Engineer: How does a small helical protein hold on to a surface crowded with carboxylates and broken up by exposed aromatic rings? That is the problem at this site on a CdiI immunity protein domain-containing protein from Actinomycetes.

The target sequence is MIRDQVREFVRLGCPLPSEQDNSEEGDEAFDEMERALHAIEKPVTDEEARLLVTCFGDDDCFGLAWTLLHLVESAPSPVVTSRPADDANTWISRLWMRYQNSLAG

The starting 83-residue minibinder is MKLSIEEKIREKRIRSLRRQLQRLLYPYWKKNAPNPDDDEIPTAFYEFTRSLLQSLSLEELEEAVERLSKNPEEIREYLEKHQ

Predicted structure:
Amino acid sequence: MIRDQVREFVRLGCPLPSEQDNSEEGDEAFDEMERALHAIEKPVTDEEARLLVTCFGDDDCFGLAWTLLHLVESAPSPVVTSRPADDANTWISRLWMRYQNSLAG
Amino acid sequence: MKLSIEEKIREKRIRSLRRQLQRLLYPYWKKNAPNPDDDEIPTAFYEFTRSLLQSLSLEELEEAVERLSKNPEEIREYLEKHQ
Repeated sequence: MIRDQVREFVRLGCPLPSEQDNSEEGDEAFDEMERALHAIEKPVTDEEARLLVTCFGDDDCFGLAWTLLHLVESAPSPVVTSRPADDANTWISRLWMRYQNSLAG
Repeated sequence: MKLSIEEKIREKRIRSLRRQLQRLLYPYWKKNAPNPDDDEIPTAFYEFTRSLLQSLSLEELEEAVERLSKNPEEIREYLEKHQ
């Protein structure tokens, strides 16, 4: 099940805008995505997490990308379960590394 | 209720200034983090700036961006004052 709030976030601003995006469109996208992201209650479902994980950009988005990462991690199952390619999005690699670390005992 | 043209221009200016202020502050915040891999550092920045940016008037945003872009050594004091 994918809640309306998750669909709205993905529709509005996938991917998150870059910190270096000086455009009016980027400024508006940040505000809209911030609002939509906070409308999503934890935990997310596995289906929701698979959709949300496509929304990472290239940088921290002033920390908002970490909010997204923690939301994805709230799913019952990890989304990234195999080692990503060396050129994968940094956030996909980060999800994999954090999952591996959670298994360390 | 729809915003007038003047109100839309004002809101665009505020959004632009908020992002400009974040671009000025975040490099300092990251550089001075004791553990750069700690997800608490960017999360704390986001929560701090979310509250701060919503509290600042247009005039306060304009003053902050102009002053800190010309005098980046003042960023530390600015952050301490608003925490």

Analyst: Every structure and outcome here is predicted by computation, not measured. Each trial makes substitutions in the binder and is compared with the working design, the best so far.

Engineer: Would Arg19 to Gln with Tyr46 to Phe make the binder better?

Analyst: Probably not; it looks far worse, with no reliable bound pose. Arg19, in helix 1, forms a salt bridge with target Asp31, while Tyr46, in helix 2, hydrogen-bonds to target Glu34 and His38. Gln lacks the charge and Phe the hydroxyl, so either could be responsible.

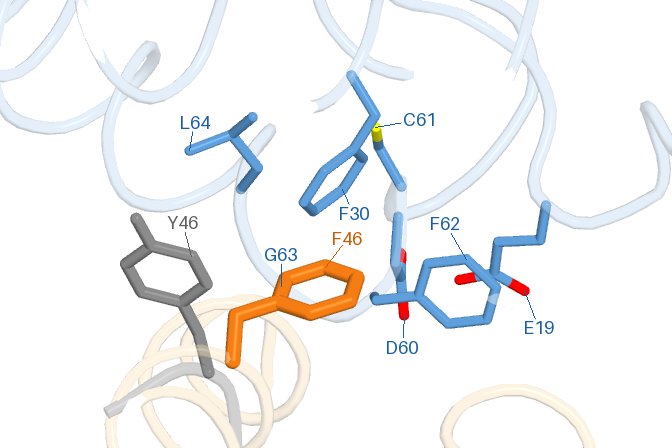
Tyr46 to Phe, overlaid on the earlier pose near target Phe62, Gly63 and Leu64, with the old side chain gray, the new orange and target residues blue. Here and below, any dashes link polar atoms that lie close in one sampled model; the discussion ignores those that don't recur across predictions.

Engineer: With Phe45 to Ile and Arg50 to Thr, would it lose grip?

Analyst: Yes, its predicted grip loosens. In helix 2, Phe45 rests against target Phe62 and Arg50 pairs with target Glu34. Neither smaller replacement keeps a steady contact, and new salt bridges elsewhere apparently cannot compensate.

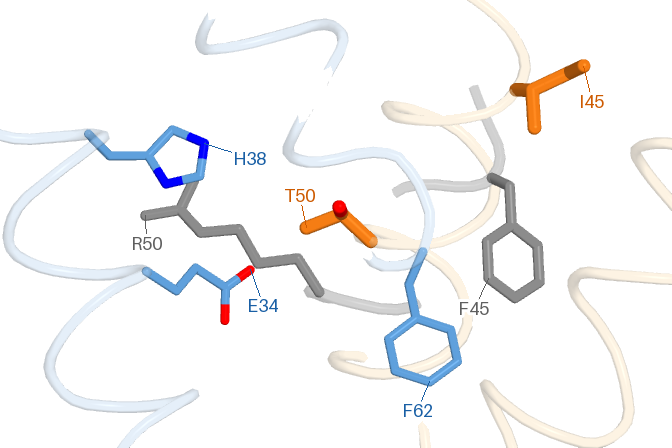
Phe45 to Ile and Arg50 to Thr, with target Glu34, His38 and Phe62.

Engineer: With Arg23 to Thr and Tyr26 to Phe, is binding tightened or loosened?

Analyst: Greatly loosened, by the prediction. These helix 1 residues hold the target's loops: Arg23 bonds to the backbone of Glu19 and Asp21, and Tyr26 to Asp60. Both replacements lose touch and the pose shifts, plausibly for want of Arg's reach and Tyr's hydroxyl.

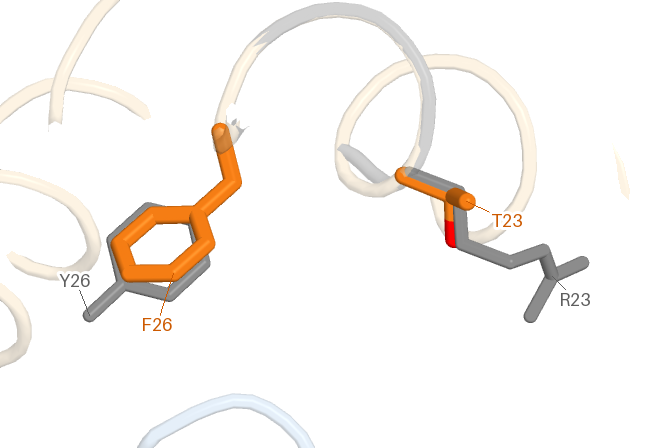
Arg23 to Thr and Tyr26 to Phe, with the old binder overlaid on the new pose.

Engineer: Would Gln22 to Trp with Tyr46 to Asn help?

Analyst: Probably not; it looks much worse, and no dependable pose emerges. Gln22, in helix 1, lies against target Phe62, where Trp may be too bulky. Asn probably cannot replace Tyr46's ring against target Gly63 and Leu64.

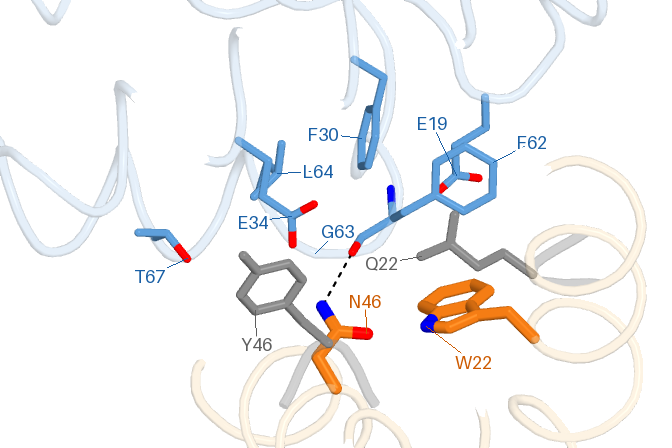
Gln22 to Trp and Tyr46 to Asn, near target Phe30, Glu34, Phe62 and Leu64.

Engineer: Would Arg15 to Gln with Asp39 to Val cost it grip?

Analyst: Yes, a great deal in the model, which finds no convincing pose. Arg15, in helix 1, lies along target Asp27 and Asp31. Asp39, in helix 2, bonds to target His70 and Arg98. Each substitution removes a charge that complements its surroundings.

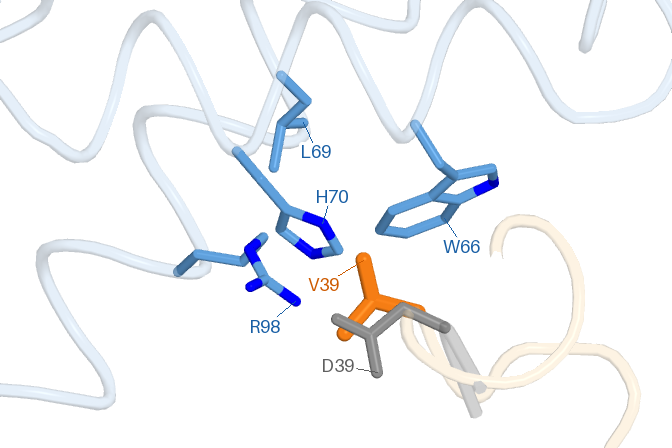
Asp39 to Val, overlaid on the earlier pose near target Trp66, His70 and Arg98.

Engineer: Do Arg19 to Tyr and Arg50 to Gln tighten or loosen binding?

Analyst: They are predicted to loosen it sharply, leaving the pose uncertain. Neutral side chains cannot reproduce the arginines' salt bridges to target Asp31 and Glu34, which may explain it.

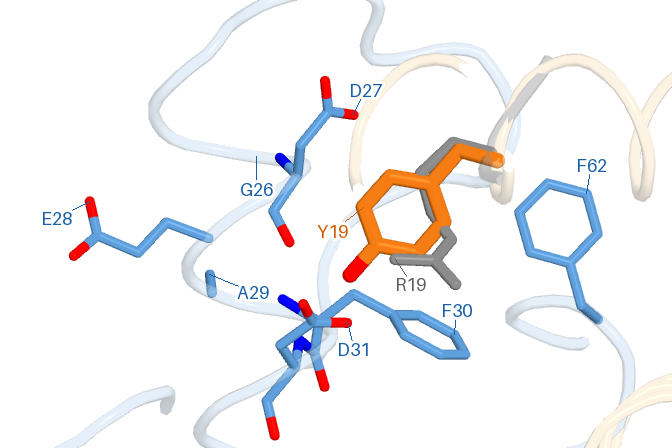
Arg19 to Tyr, overlaid on the earlier pose near target Asp27, Phe30 and Asp31.

Engineer: Would Ile9 to Ala with Ile41 to Gln improve it?

Analyst: Probably, yes, and both carry forward into the working design. Neither position, in helices 1 and 2 respectively, steadily touches the target before or after, so any effect seems indirect. Binder Arg15 and Lys30 gain salt bridges to target Asp31 and Asp60, while Phe45 leaves target Phe62 and Tyr46 loses its bond to target His38. The same bridges appear in the second trial, so they alone cannot explain the gain.

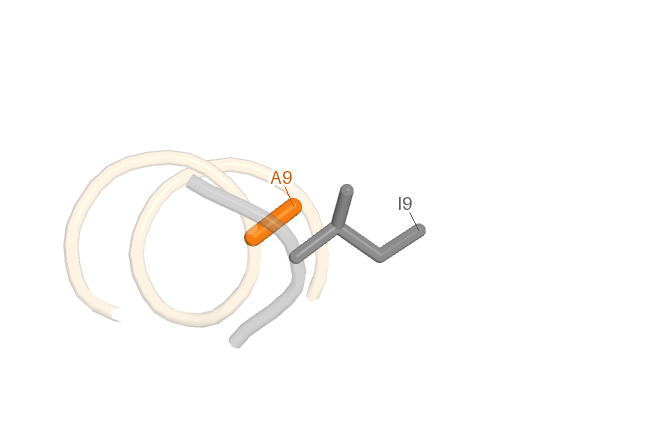
Ile9 to Ala, with no target residue close enough to draw.

Engineer: Would its grip suffer with Arg19 to Leu and Arg23 to His?

Analyst: Yes, severely, as modelled. Leu19 still touches target Asp27 and Phe30, and His23 touches Phe62, but the Asp31 salt bridge and the loop hydrogen bonds vanish. Binder Lys12 also releases target Glu24. Packing alone seems insufficient here.

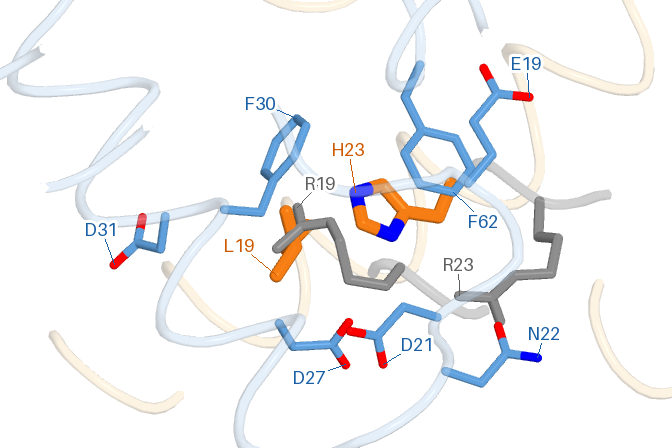
Arg19 to Leu and Arg23 to His, with target Asp21, Phe30, Asp31 and Phe62.

Engineer: Is binding tighter or looser with Arg15 to His and Arg23 to Tyr?

Analyst: Much looser, the prediction says. His15 offers target Asp31 a hydrogen bond in place of a salt bridge. Tyr23 keeps target Phe62 but drops the bonds to Glu19, Asp21 and Asn22. Arginine's charge and multiple donors probably suit these acidic patches better.

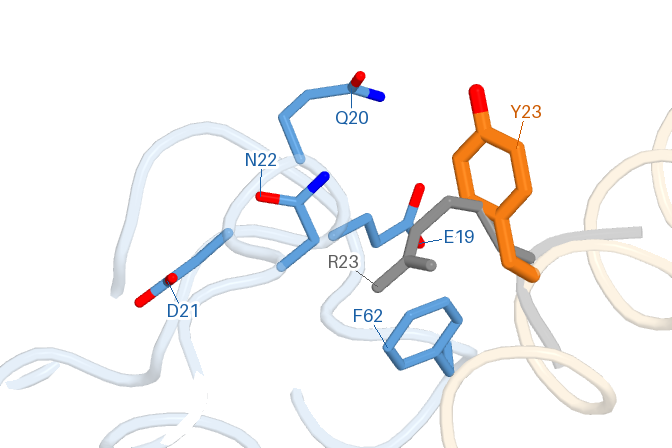
Arg23 to Tyr, with target Glu19, Asp21, Asn22 and Phe62.

Engineer: Would Gln22 to Met with Pro42 to Phe be an improvement?

Analyst: Probably not; it looks far worse, without a trustworthy pose. Gln22 now touches target Phe30 as well as Phe62, and Pro42, in helix 2, sits against target Trp66. Phe may overcrowd that spot, though Met could also contribute.

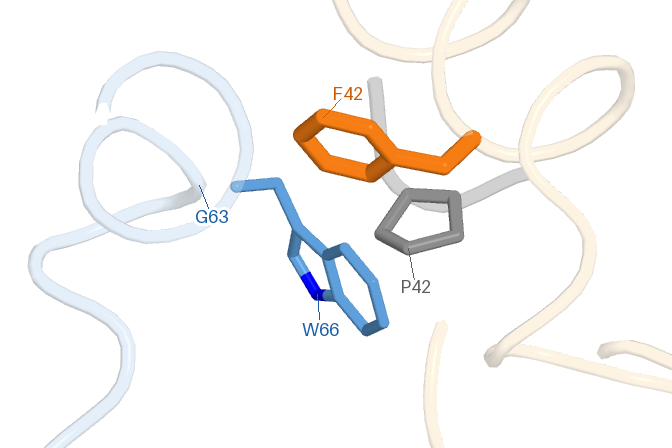
Pro42 to Phe, with target Gly63 and Trp66.

Engineer: Would it lose its hold with Arg19 to Tyr and Gln22 to Met?

Analyst: Yes, its computed hold weakens greatly. Tyr19 preserves the packing but not the salt bridge to target Asp31, and Met22 keeps target Phe62 but loses Phe30. Nearby aromatic rings do not seem to guarantee a reward for hydrophobic side chains.

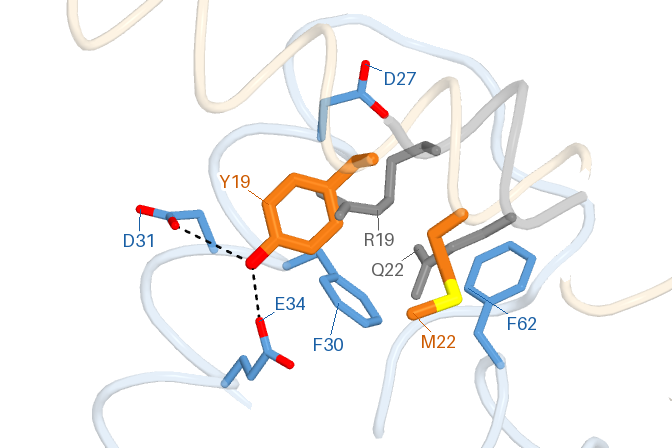
Arg19 to Tyr and Gln22 to Met, with target Phe30, Asp31 and Phe62.

Engineer: Which way does binding move with Tyr26 to Asn and Pro42 to Glu?

Analyst: It is predicted to loosen, and the pose shifts. Asn26 loses the bond to target Asp60 and only grazes that loop. Glu42 hydrogen-bonds to target Trp66 but brings its negative charge near Asp60, probably causing repulsion.

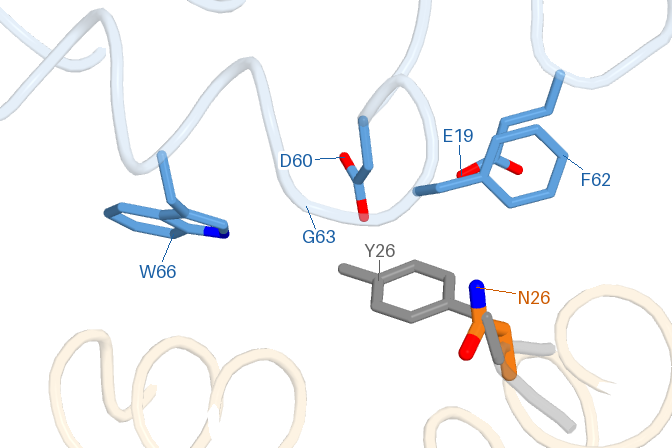
Tyr26 to Asn, with target Glu19, Asp60 and Phe62.

Engineer: Would Asp38 to Glu with Tyr46 to Val make it better?

Analyst: Probably not; it looks worse. Glu38, in a binder loop, merely brushes target Trp66, where Asp had no steady contact. Val46 retains target Gly63 and Leu64 but loses Glu34 and His38, suggesting that tyrosine's length and polar tip matter.

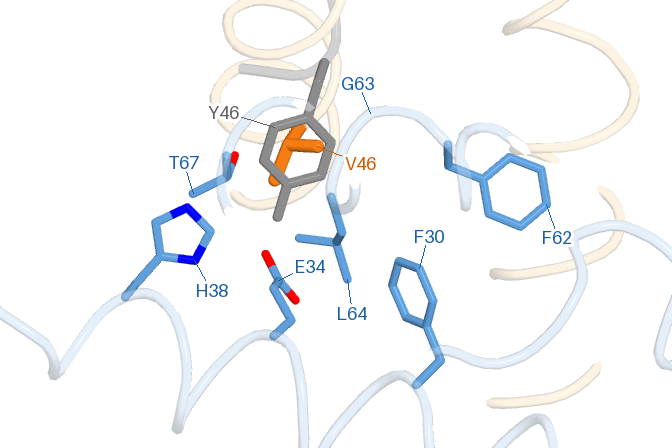
Tyr46 to Val, with target Glu34, His38, Gly63 and Leu64.

Engineer: Would Arg19 to Ser with Thr43 to Asn weaken its grip?

Analyst: Yes, greatly, in the model. Ser19 hydrogen-bonds to target Glu34 but gives up the Asp31 salt bridge, and binder Arg15 ends up near target Arg35, a like charge. Position 43, in helix 2, hardly touches the target either way, making Ser19 the likelier cause.

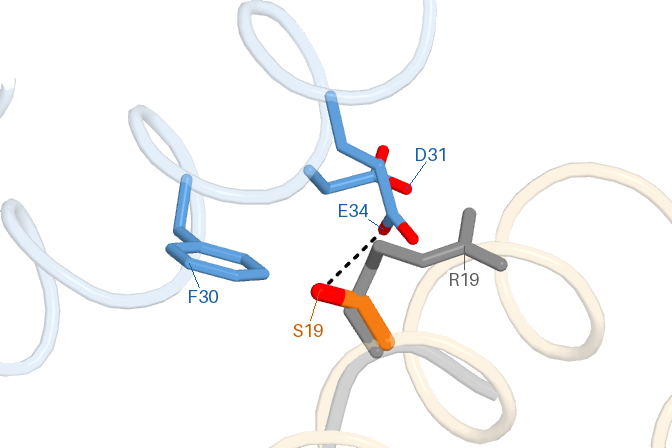
Arg19 to Ser near target Phe30, Asp31 and Glu34, with the old binder overlaid on the new pose.

Engineer: With Pro42 to Ala and Glu80 to Lys, is binding tightened or loosened?

Analyst: Tightened, as predicted, so both join the working design. Ala42 still rests against target Trp66, and position 80, in helix 4, has no steady contact either way. The contacts don't explain the gain; binder Arg23 even loses its bonds to target Glu19 and Asn22. Ala may suit the helix, or Lys the target's negative charge.

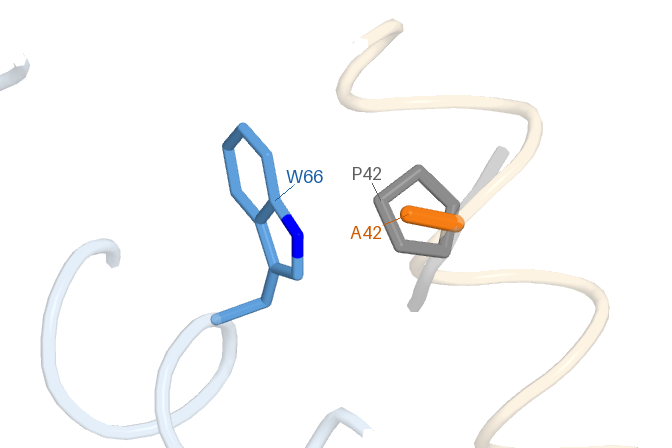
Pro42 to Ala, with target Trp66.

Engineer: Would Asp37 to Gly with Thr43 to Ile improve things?

Analyst: Probably not; it looks worse. Ile43 keeps target His70 and adds Trp66, but Gly37 forfeits the binder loop's salt bridge to target Arg94. That loss, or a floppier loop, may outweigh the extra packing.

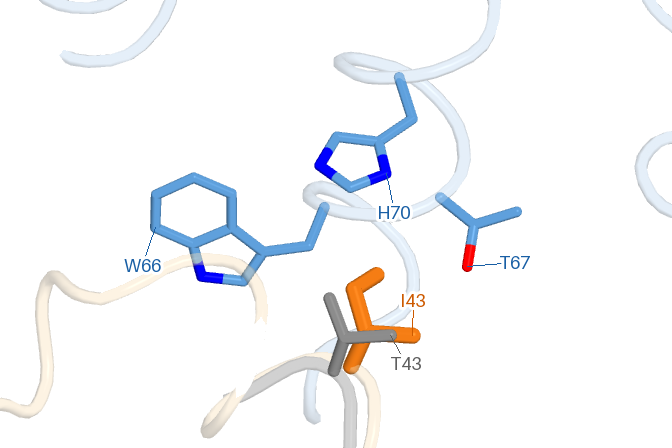
Thr43 to Ile, with target Trp66, Thr67 and His70.

Engineer: Would it lose grip with Gln22 to Arg and Thr43 to Ser?

Analyst: No, its predicted grip stays about the same, and the working design stands. Arg22 keeps target Phe30 and Phe62 and adds a salt bridge to Glu34, while Ser43 only skims target His70. Binder Arg19 switches its bridge from target Asp31 to Asp27. Gains and losses may cancel.

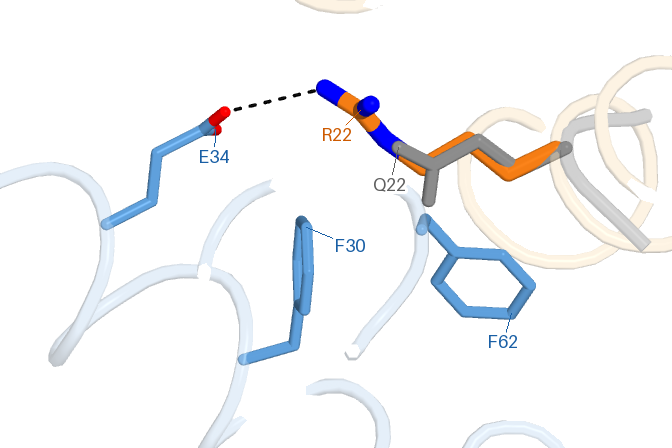
Gln22 to Arg, with target Phe30, Glu34 and Phe62.

Engineer: Do Tyr26 to Ile and Arg50 to Trp tighten or loosen it?

Analyst: They loosen predicted binding substantially. Ile26 retains only target Phe62, losing the Asp60 bond, and Trp50 touches target Glu34 without a salt bridge. Binder Tyr46 loses its bond to Glu34 too. Hydrophobic bulk again seems a poor substitute for polar pairing.

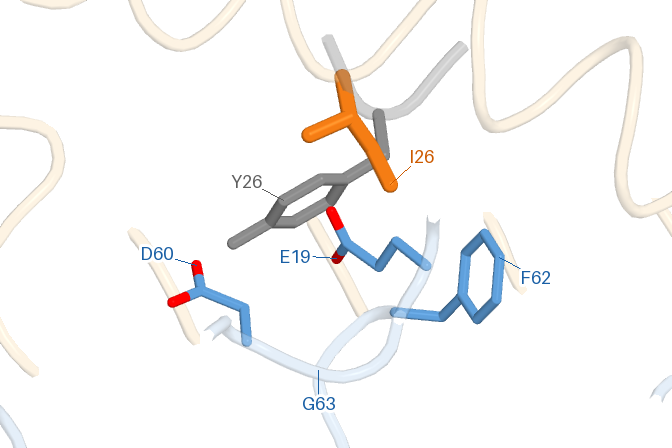
Tyr26 to Ile, with target Glu19, Asp60, Phe62 and Gly63.

Engineer: Which design comes out best?

Analyst: The one carrying Ile9 to Ala, Ile41 to Gln, Pro42 to Ala and Glu80 to Lys. It is predicted to be far better than the start, with a well-defined interface.

Its sequence is MKLSIEEKAREKRIRSLRRQLQRLLYPYWKKNAPNPDDDEQATAFYEFTRSLLQSLSLEELEEAVERLSKNPEEIREYLKKHQ

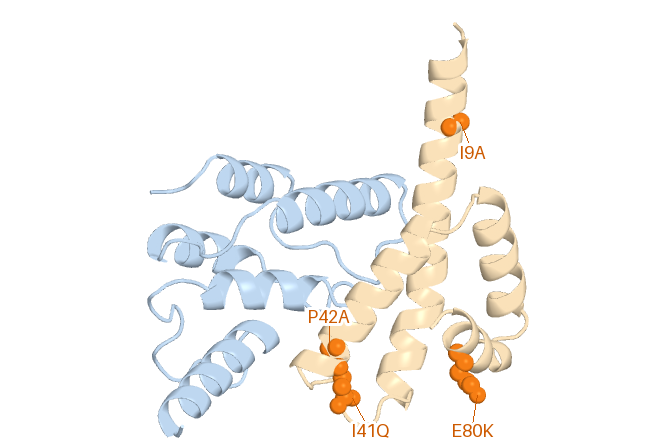
The final complex, with the target pale blue, the binder pale orange and side chains that differ from the start as orange spheres.

Engineer: What does this target want from a binder?

Analyst: Substitutions came in pairs, so individual roles are inferred, but the predictions favor matched charges. Binder Lys12, Arg15, Arg19, Lys30 and Arg50 meet target Glu24, Asp27, Asp31, Asp60 and Glu34, while Arg23 bonds to the target backbone at Asp21. Binder Asp37 and Asp39 answer target Arg94 and Arg98.

They also favor tyrosines at binder positions 26 and 46, whose rings cover the target's Phe62 to Leu64 stretch while their hydroxyls reach Asp60 and Glu34. Position 22 appears to accept Gln or Arg, and position 42 a small side chain against target Trp66. They disfavor neutralizing the interface arginines or aspartates, replacing either tyrosine, putting large hydrophobic groups at 22 or 42, and placing an acid near target Asp60.